A strand glutamate, set among charged loops and a small hydrophobic patch, is the landmark of this site on a rhodanese-like domain-containing protein from the Bacteroidota/Chlorobiota group. The binder is a nanobody (VHH). All structures and binding effects described here are computational predictions, not measurements.

Target sequence: MKIDNIDPHRFKALLETGEYELIDVRTKQEYDKARLDDCLLIDAYDSEFQENINKLDKEKKFLIYCRSGSRSMMTLQLMQMCGFKEAYDLKGGILSWSRQGFEVKK

Starting nanobody sequence: DVQLQESGGGLVQAGGSLRLSCAASGSISKFYKVGWWRQAPGKEREFVARISNSGSIKLADSVKGRFTISIDSAENTLALQMNRLKPEDTAVYYCFASGIPSYWGQGTQVTVSS

Predicted structure:
Amino acid sequence: MKIDNIDPHRFKALLETGEYELIDVRTKQEYDKARLDDCLLIDAYDSEFQENINKLDKEKKFLIYCRSGSRSMMTLQLMQMCGFKEAYDLKGGILSWSRQGFEVKK
Amino acid sequence: DVQLQESGGGLVQAGGSLRLSCAASGSISKFYKVGWWRQAPGKEREFVARISNSGSIKLADSVKGRFTISIDSAENTLALQMNRLKPEDTAVYYCFASGIPSYWGQGTQVTVSS
Repeated sequence: MKIDNIDPHRFKALLETGEYELIDVRTKQEYDKARLDDCLLIDAYDSEFQENINKLDKEKKFLIYCRSGSRSMMTLQLMQMCGFKEAYDLKGGILSWSRQGFEVKK
Repeated sequence: DVQLQESGGGLVQAGGSLRLSCAASGSISKFYKVGWWRQAPGKEREFVARISNSGSIKLADSVKGRFTISIDSAENTLALQMNRLKPEDTAVYYCFASGIPSYWGQGTQVTVSS
């Protein structure tokens, strides 16, 4: 089981392999305004959040992010408890990603 | 629920070509990503190629320059054109659609003989 909070350079490298499913756990409004890439959107504030996470294929590998890292860290903890094999969140969220000068989609 | 059905697999000599298709019972455009994974005997399923709903394409390094992924919106199918096939490409190829939930096809066998 590989669960960790990783920096933007490491996150970008994993994202570029194509082997990971990207999850944005922000709101739809946040997602529509700017995002790392087109991805699964699972709003951490949704009343069905835990149910939606449990619908994911636990044998897949995941990259999770939010605005600043708080929601995605809580998501990692839930995924660990639910038996997911491999997942990483983006330390500092999309804010940290943008500070590195990495591309975002609008 | 969505059903994914692969076709186009078979036996081919090294250097040959095959075209795989994946038919979906629902609109492919509703998925964030659709793509292909493969599994050789005794190995873990590995990524081959995917295309996102914005048209962004990613290919595994082992297939770059040889494989092409595309969507045929008229037929609502995902295709994988495989050229210059090698024995190492031998595997069951699976169609995958990323969503909530995600869906896998049943797989199609590709066998590349030397």

Numbering is sequential along each chain and follows no antibody scheme. At the start, Y32 of CDR1 rests on target C39 and L40. In CDR2, S54 hydrogen-bonds to target D38 and K105, and K58 lies along target E16 to G18. In CDR3, F96 and S98 meet target E21, while I100 covers target I42, N52 and K55. Framework W37, F47 and W104 contact the target loops around E19 and K60. Each step mutates the best design so far, the incumbent, and is judged against it.

Step 1 introduces S52G in CDR2 and gives a better predicted binder, which becomes the incumbent. Serine and glycine alike only graze target D38, so the differences lie elsewhere. Binder Y32 gains a hydrogen bond to target E21, binder K33 bonds to the backbone of target Y20, and binder I100 reaches target L40, although binder K58 leaves target G18. Removing the side chain may let the loops settle more favorably.

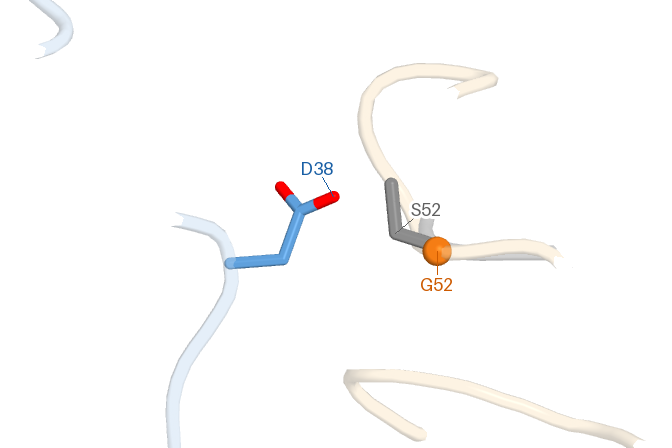
S52G is shown beside target D38, with the old side chain in gray, the new one in orange and target residues in blue. Here and below, any dashes link polar atoms that lie close in one sampled model; the discussion ignores those that don't recur across predictions.

In step 2, G52I is predicted to be severely damaging. Glycine sits at the fringe of target D38, whereas the isoleucine variant cannot be placed reliably on the target. There are no new contacts to interpret, but a stiff, β-branched residue may be incompatible with the local backbone shape.

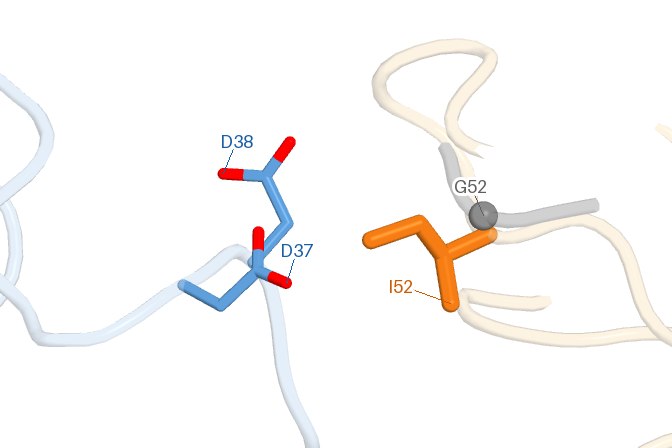
G52I is shown with target D37 and D38.

Step 3, S54L in CDR2, yields a much poorer predicted binder. Serine hydrogen-bonds to target D38 through its backbone and side chain, while with leucine no dependable binding arrangement emerges. A bulky hydrophobic group probably fits badly against this charged loop.

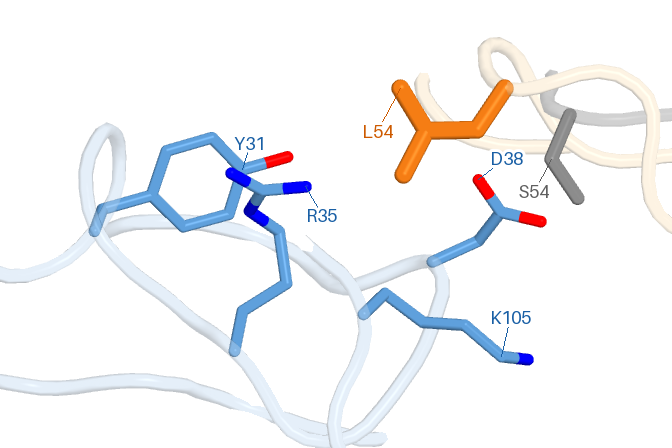
S54L appears with target Y31, R35, D38 and K105.

Step 4 makes F96N in CDR3, which is predicted to be strongly advantageous and is carried forward. Phenylalanine lies against target E21 and K60, whereas asparagine hydrogen-bonds to that lysine. Binder S98 now also bonds to target K60, and binder S54 to target K105. A compact amide plausibly suits these charged neighbors better than a ring that shields them from water without offering a hydrogen bond.

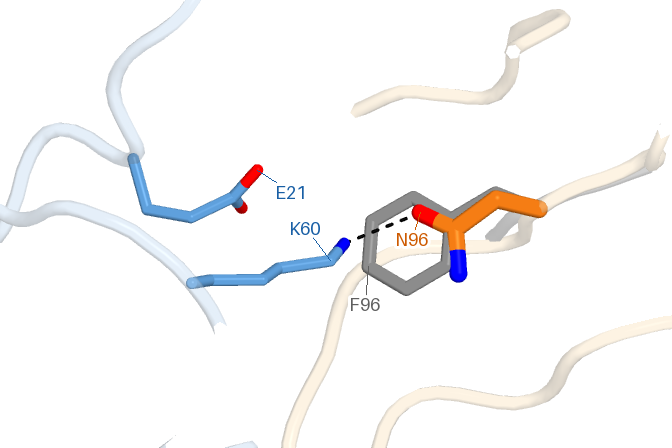
F96N is drawn with target E21 and K60.

With S56N in CDR2, step 5 produces a poorer predicted binder. Serine has only marginal contact with target D38 and K105, and asparagine merely adds an equally faint approach to target D37. The contacts do not explain the decline.

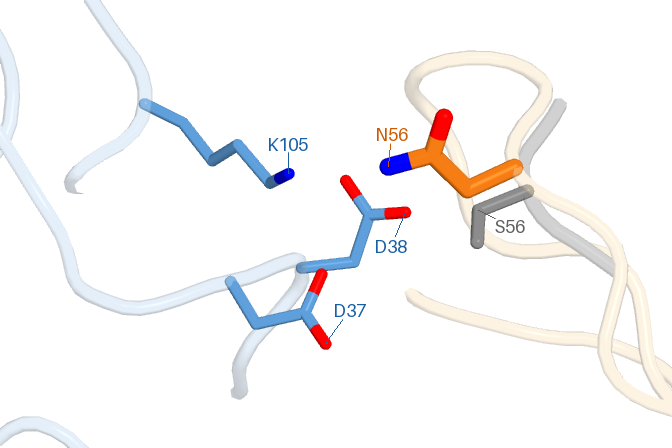
S56N is shown with target D37, D38 and K105.

Step 6 places G99D in CDR3 and is predicted to be damaging. Glycine skims target L40 and L56, and aspartate skims only the first. Binder K58 regains target G18 and binder S102 hydrogen-bonds to target K60, but these gains do not compensate. A carboxylate beside leucine, or the loss of glycine's backbone freedom, could account for the cost.

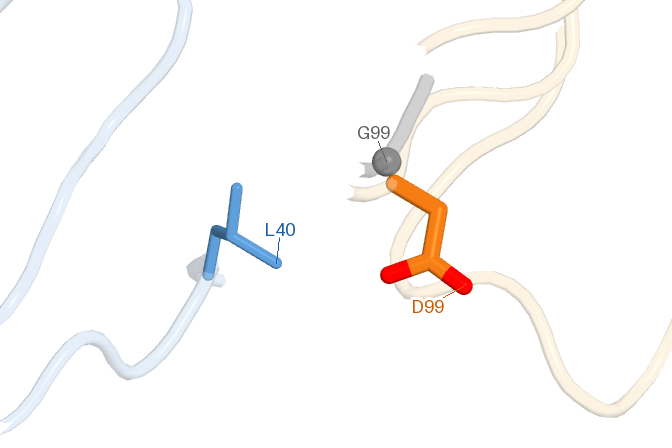
G99D appears beside target L40.

Step 7 combines I28L+R50G, and the result is a better predicted binder that takes over as incumbent. Position 28 in CDR1 has no persistent target contact before or after. In CDR2, arginine brushes target D37 and D38, and glycine gives up that contact. Binder K58 meanwhile leaves target E16 and forms a salt bridge with target D37. Removing the arginine may open this acidic spot to the lysine, although neither mutation is tested alone.

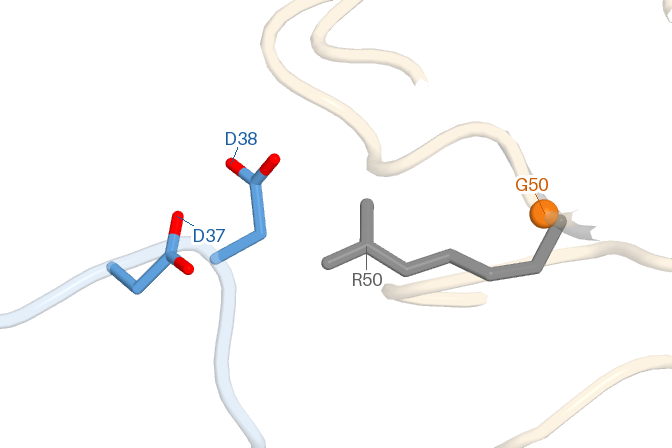
R50G is drawn with target D37 and D38.

In step 8, Y32Q+S54P is predicted to be highly damaging. The incumbent's tyrosine lies across target E21, D38, C39 and L40, hydrogen-bonding to E21 and the backbone of target L22. Glutamine retains only target C39 and L40, with a bond to the L40 backbone. Proline touches target D38 but lacks serine's hydrogen bonds, and the salt bridge from binder K58 disappears. Either mutation could be responsible.

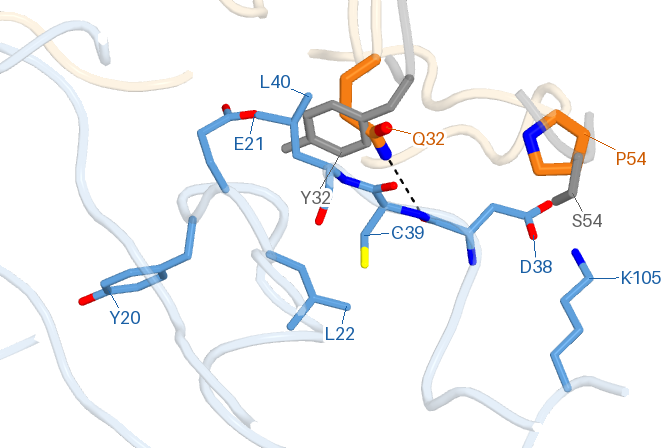
Y32Q+S54P is shown with target E21, L22, D38, C39, L40 and K105.

K33Y+G99S, in step 9, gives a far poorer predicted binder. K33 of CDR1 forms a salt bridge with target E21 in the incumbent, whereas tyrosine just grazes target D38. Serine at 99 makes little contact, much like glycine. Binder Y32 also loses its hydrogen bonds to target E21 and L22, so disruption around the glutamate is a likely cause, though the mutations cannot be separated.

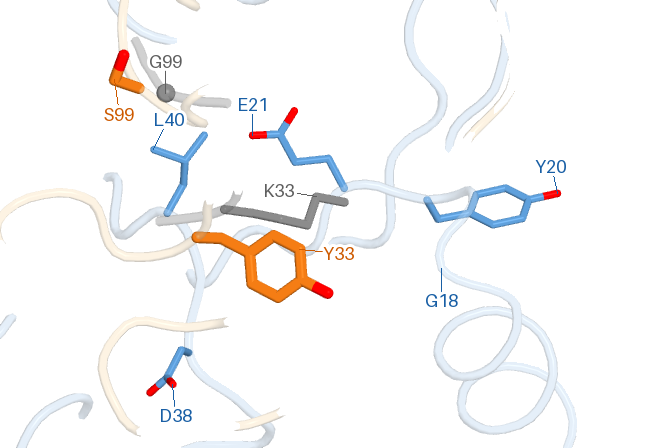
K33Y+G99S appears with target G18, Y20, E21, D38 and L40.

Step 10 pairs G52S+G99D and is predicted to be damaging. The restored serine has no lasting target contact, and aspartate again only skims target L40. Binder Y32 loses its bond to target L22, binder S54 its backbone bond to target D38, and binder K58 its salt bridge, despite some added CDR3 packing. This agrees with the single mutations, which favor glycine at both positions.

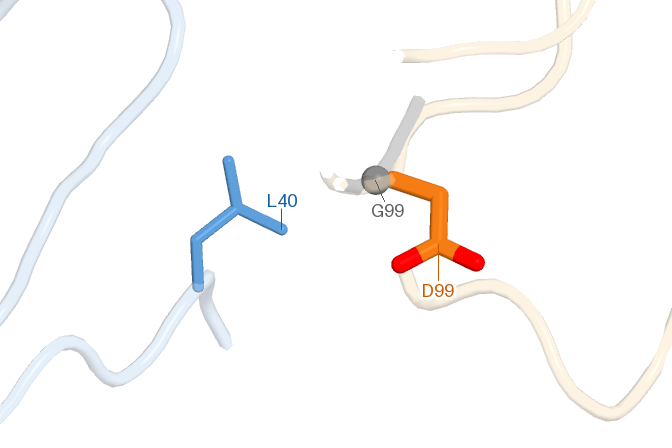
G99D is shown next to target L40.

Step 11, N53R in CDR2, is predicted to be tolerated but brings no gain, so the incumbent stands. Asparagine makes glancing contact with target D38, and arginine does little more, also brushing target Y31. No salt bridge forms, and binder I100 loses contact with target N52. The side chain at 53 appears peripheral.

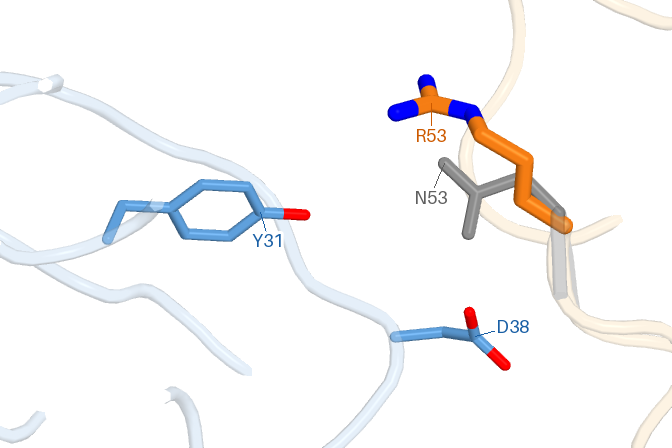
N53R is drawn with target Y31 and D38.

The step 12 variant, K33N+G99F, is a much poorer predicted binder. It has no reliable placement on the target, so only the old contacts can be read. Asparagine cannot reproduce lysine's salt bridge to target E21, and phenylalanine may crowd the space near target L40 and L56. Their separate effects are unknown.

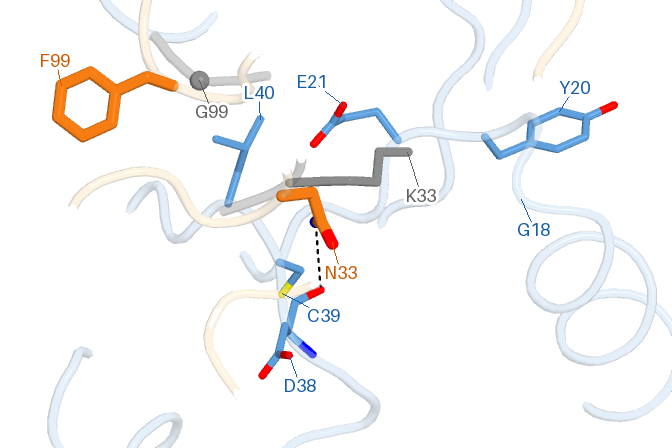
K33N+G99F is shown with target G18, Y20, E21, D38, C39 and L40.

Step 13 introduces Y32F+N53H, a pair predicted to be damaging. Phenylalanine still rests on target E21, C39 and L40, but lacks tyrosine's hydrogen bonds to target E21 and L22 and its packing against target D38. Histidine gains a backbone hydrogen bond to that aspartate. The missing hydroxyl is a plausible cause, although histidine may contribute.

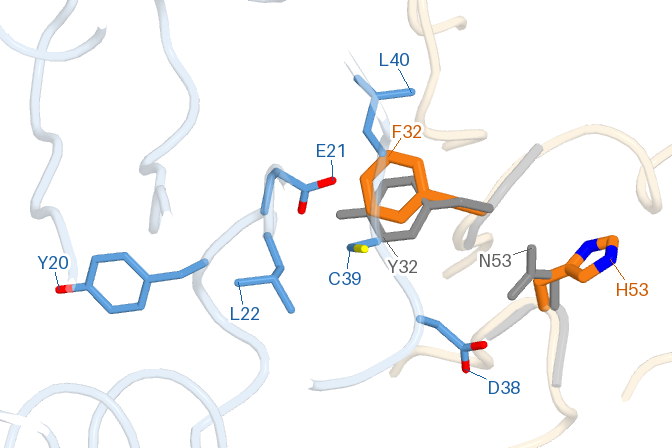
Y32F+N53H appears with target Y20, E21, L22, D38, C39 and L40.

In step 14, S54G is predicted to be tolerated, roughly matching the incumbent without replacing it. Glycine gives up the side-chain hydrogen bonds to target D38 and K105 but keeps the backbone bond to D38. The backbones of binder G55 and S56 now engage that aspartate too, and S56 bonds to target D37. These new bonds may offset the missing hydroxyl.

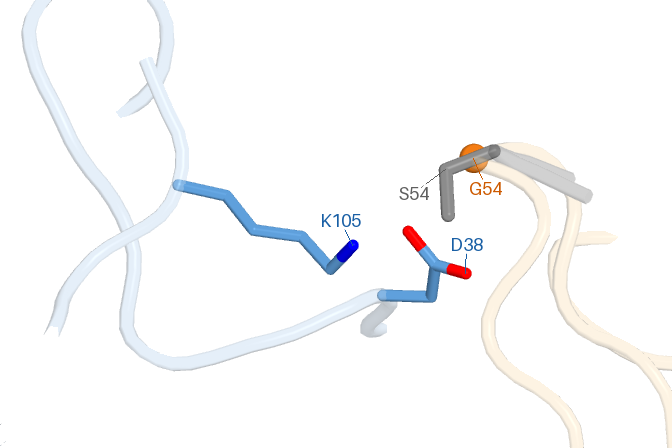
S54G is drawn with target D38 and K105.

Y32G, in step 15, makes the nanobody a far poorer predicted binder. Tyrosine's packing and hydrogen bonds give way to faint contact with target D38, C39 and L40. Binder S98 loses its bond to target K60 and binder I100 leaves target L40, and new contacts from binder K33 and N53 do not make up the deficit. This single mutation suggests that the tyrosine both anchors CDR1 and helps seat CDR3.

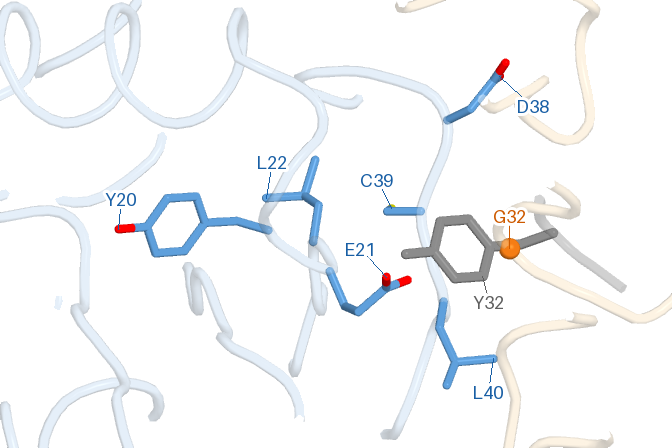
Y32G is shown with target Y20, E21, L22, D38, C39 and L40.

Step 16 makes S54D, which is predicted to be strongly damaging. Aspartate forms a salt bridge with target K105, but it loses serine's bonds to target D38 and brings negative charge close to target D37. Binder K58 also loses its salt bridge to D37. Repulsion from the acidic loop probably outweighs the new ion pair.

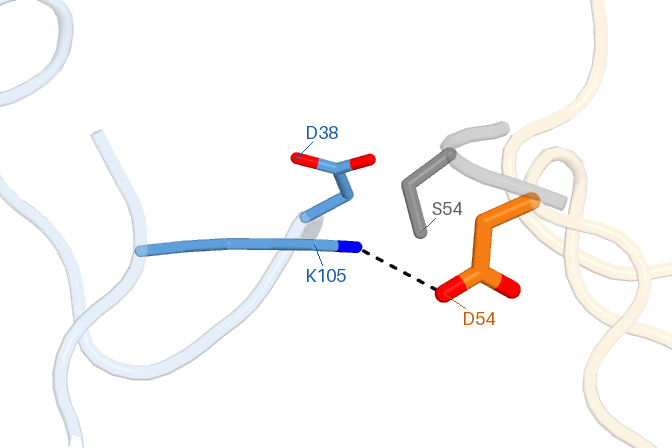
S54D appears with target D38 and K105.

Step 17 combines G52Y+I100W and gives a poorer predicted binder. Tyrosine presses against target D38, while tryptophan keeps target I42, N52 and K55 and trades L40 for L56. Binder Y32 loses its hydrogen bond to target E21, and binder S54 its backbone bond to target D38. Added bulk at either position may displace these neighbors. The decline is milder than with G52I, suggesting that shape matters at 52 as well as size.

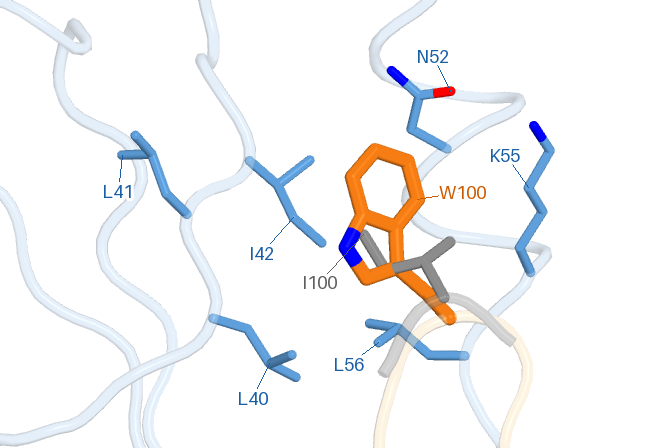
I100W is drawn with target L40, L41, I42, N52, K55 and L56.

The best design overall is the incumbent from step 7, which carries I28L+R50G+S52G+F96N. It is a far better predicted binder than the starting nanobody, and its interface is modelled with confidence.

Final nanobody sequence: DVQLQESGGGLVQAGGSLRLSCAASGSLSKFYKVGWWRQAPGKEREFVAGIGNSGSIKLADSVKGRFTISIDSAENTLALQMNRLKPEDTAVYYCNASGIPSYWGQGTQVTVSS

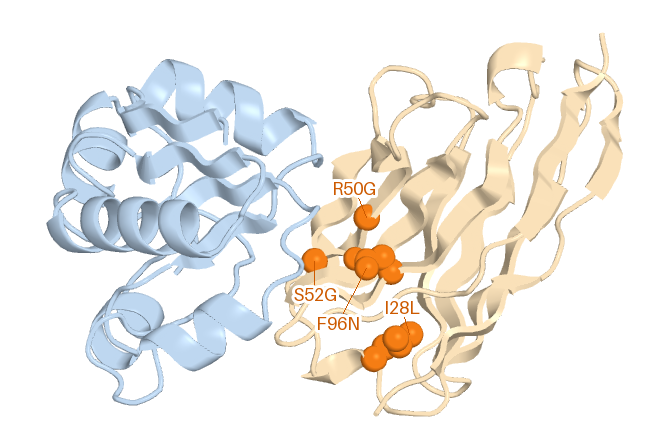
The whole final complex is shown with the target in pale blue, the binder in pale orange and the side chains that differ from the start as orange spheres.

The predictions favor a binder that meets this target's charges with well-placed polar groups. Tyrosine at binder position 32 is central, with its ring over target D38 to L40 and its hydroxyl toward target E21 and the L22 backbone. Lysines at 33 and 58 pair with target E21 and D37, respectively. Small polar side chains, asparagine at 96 and serine at 98, engage target K60. Isoleucine at 100 covers target L40 and I42, and framework W37, F47 and W104 complete the interface, although these aromatics, like binder K58 and S98, are never varied.

Facing the target's D37 and D38 loop, the predictions favor a compact CDR2, with glycine at 52, serine or glycine at 54 and serine at 56. Glycine at 50 is supported only in combination with I28L. In CDR3, every variant that replaces glycine at 99 fares worse, though only aspartate is tested alone. The choices predicted to weaken binding most clearly are phenylalanine at 96, isoleucine at 52, leucine or aspartate at 54, and removal of the tyrosine side chain at 32. Replacing K33 also looks best avoided, on the evidence of paired mutations.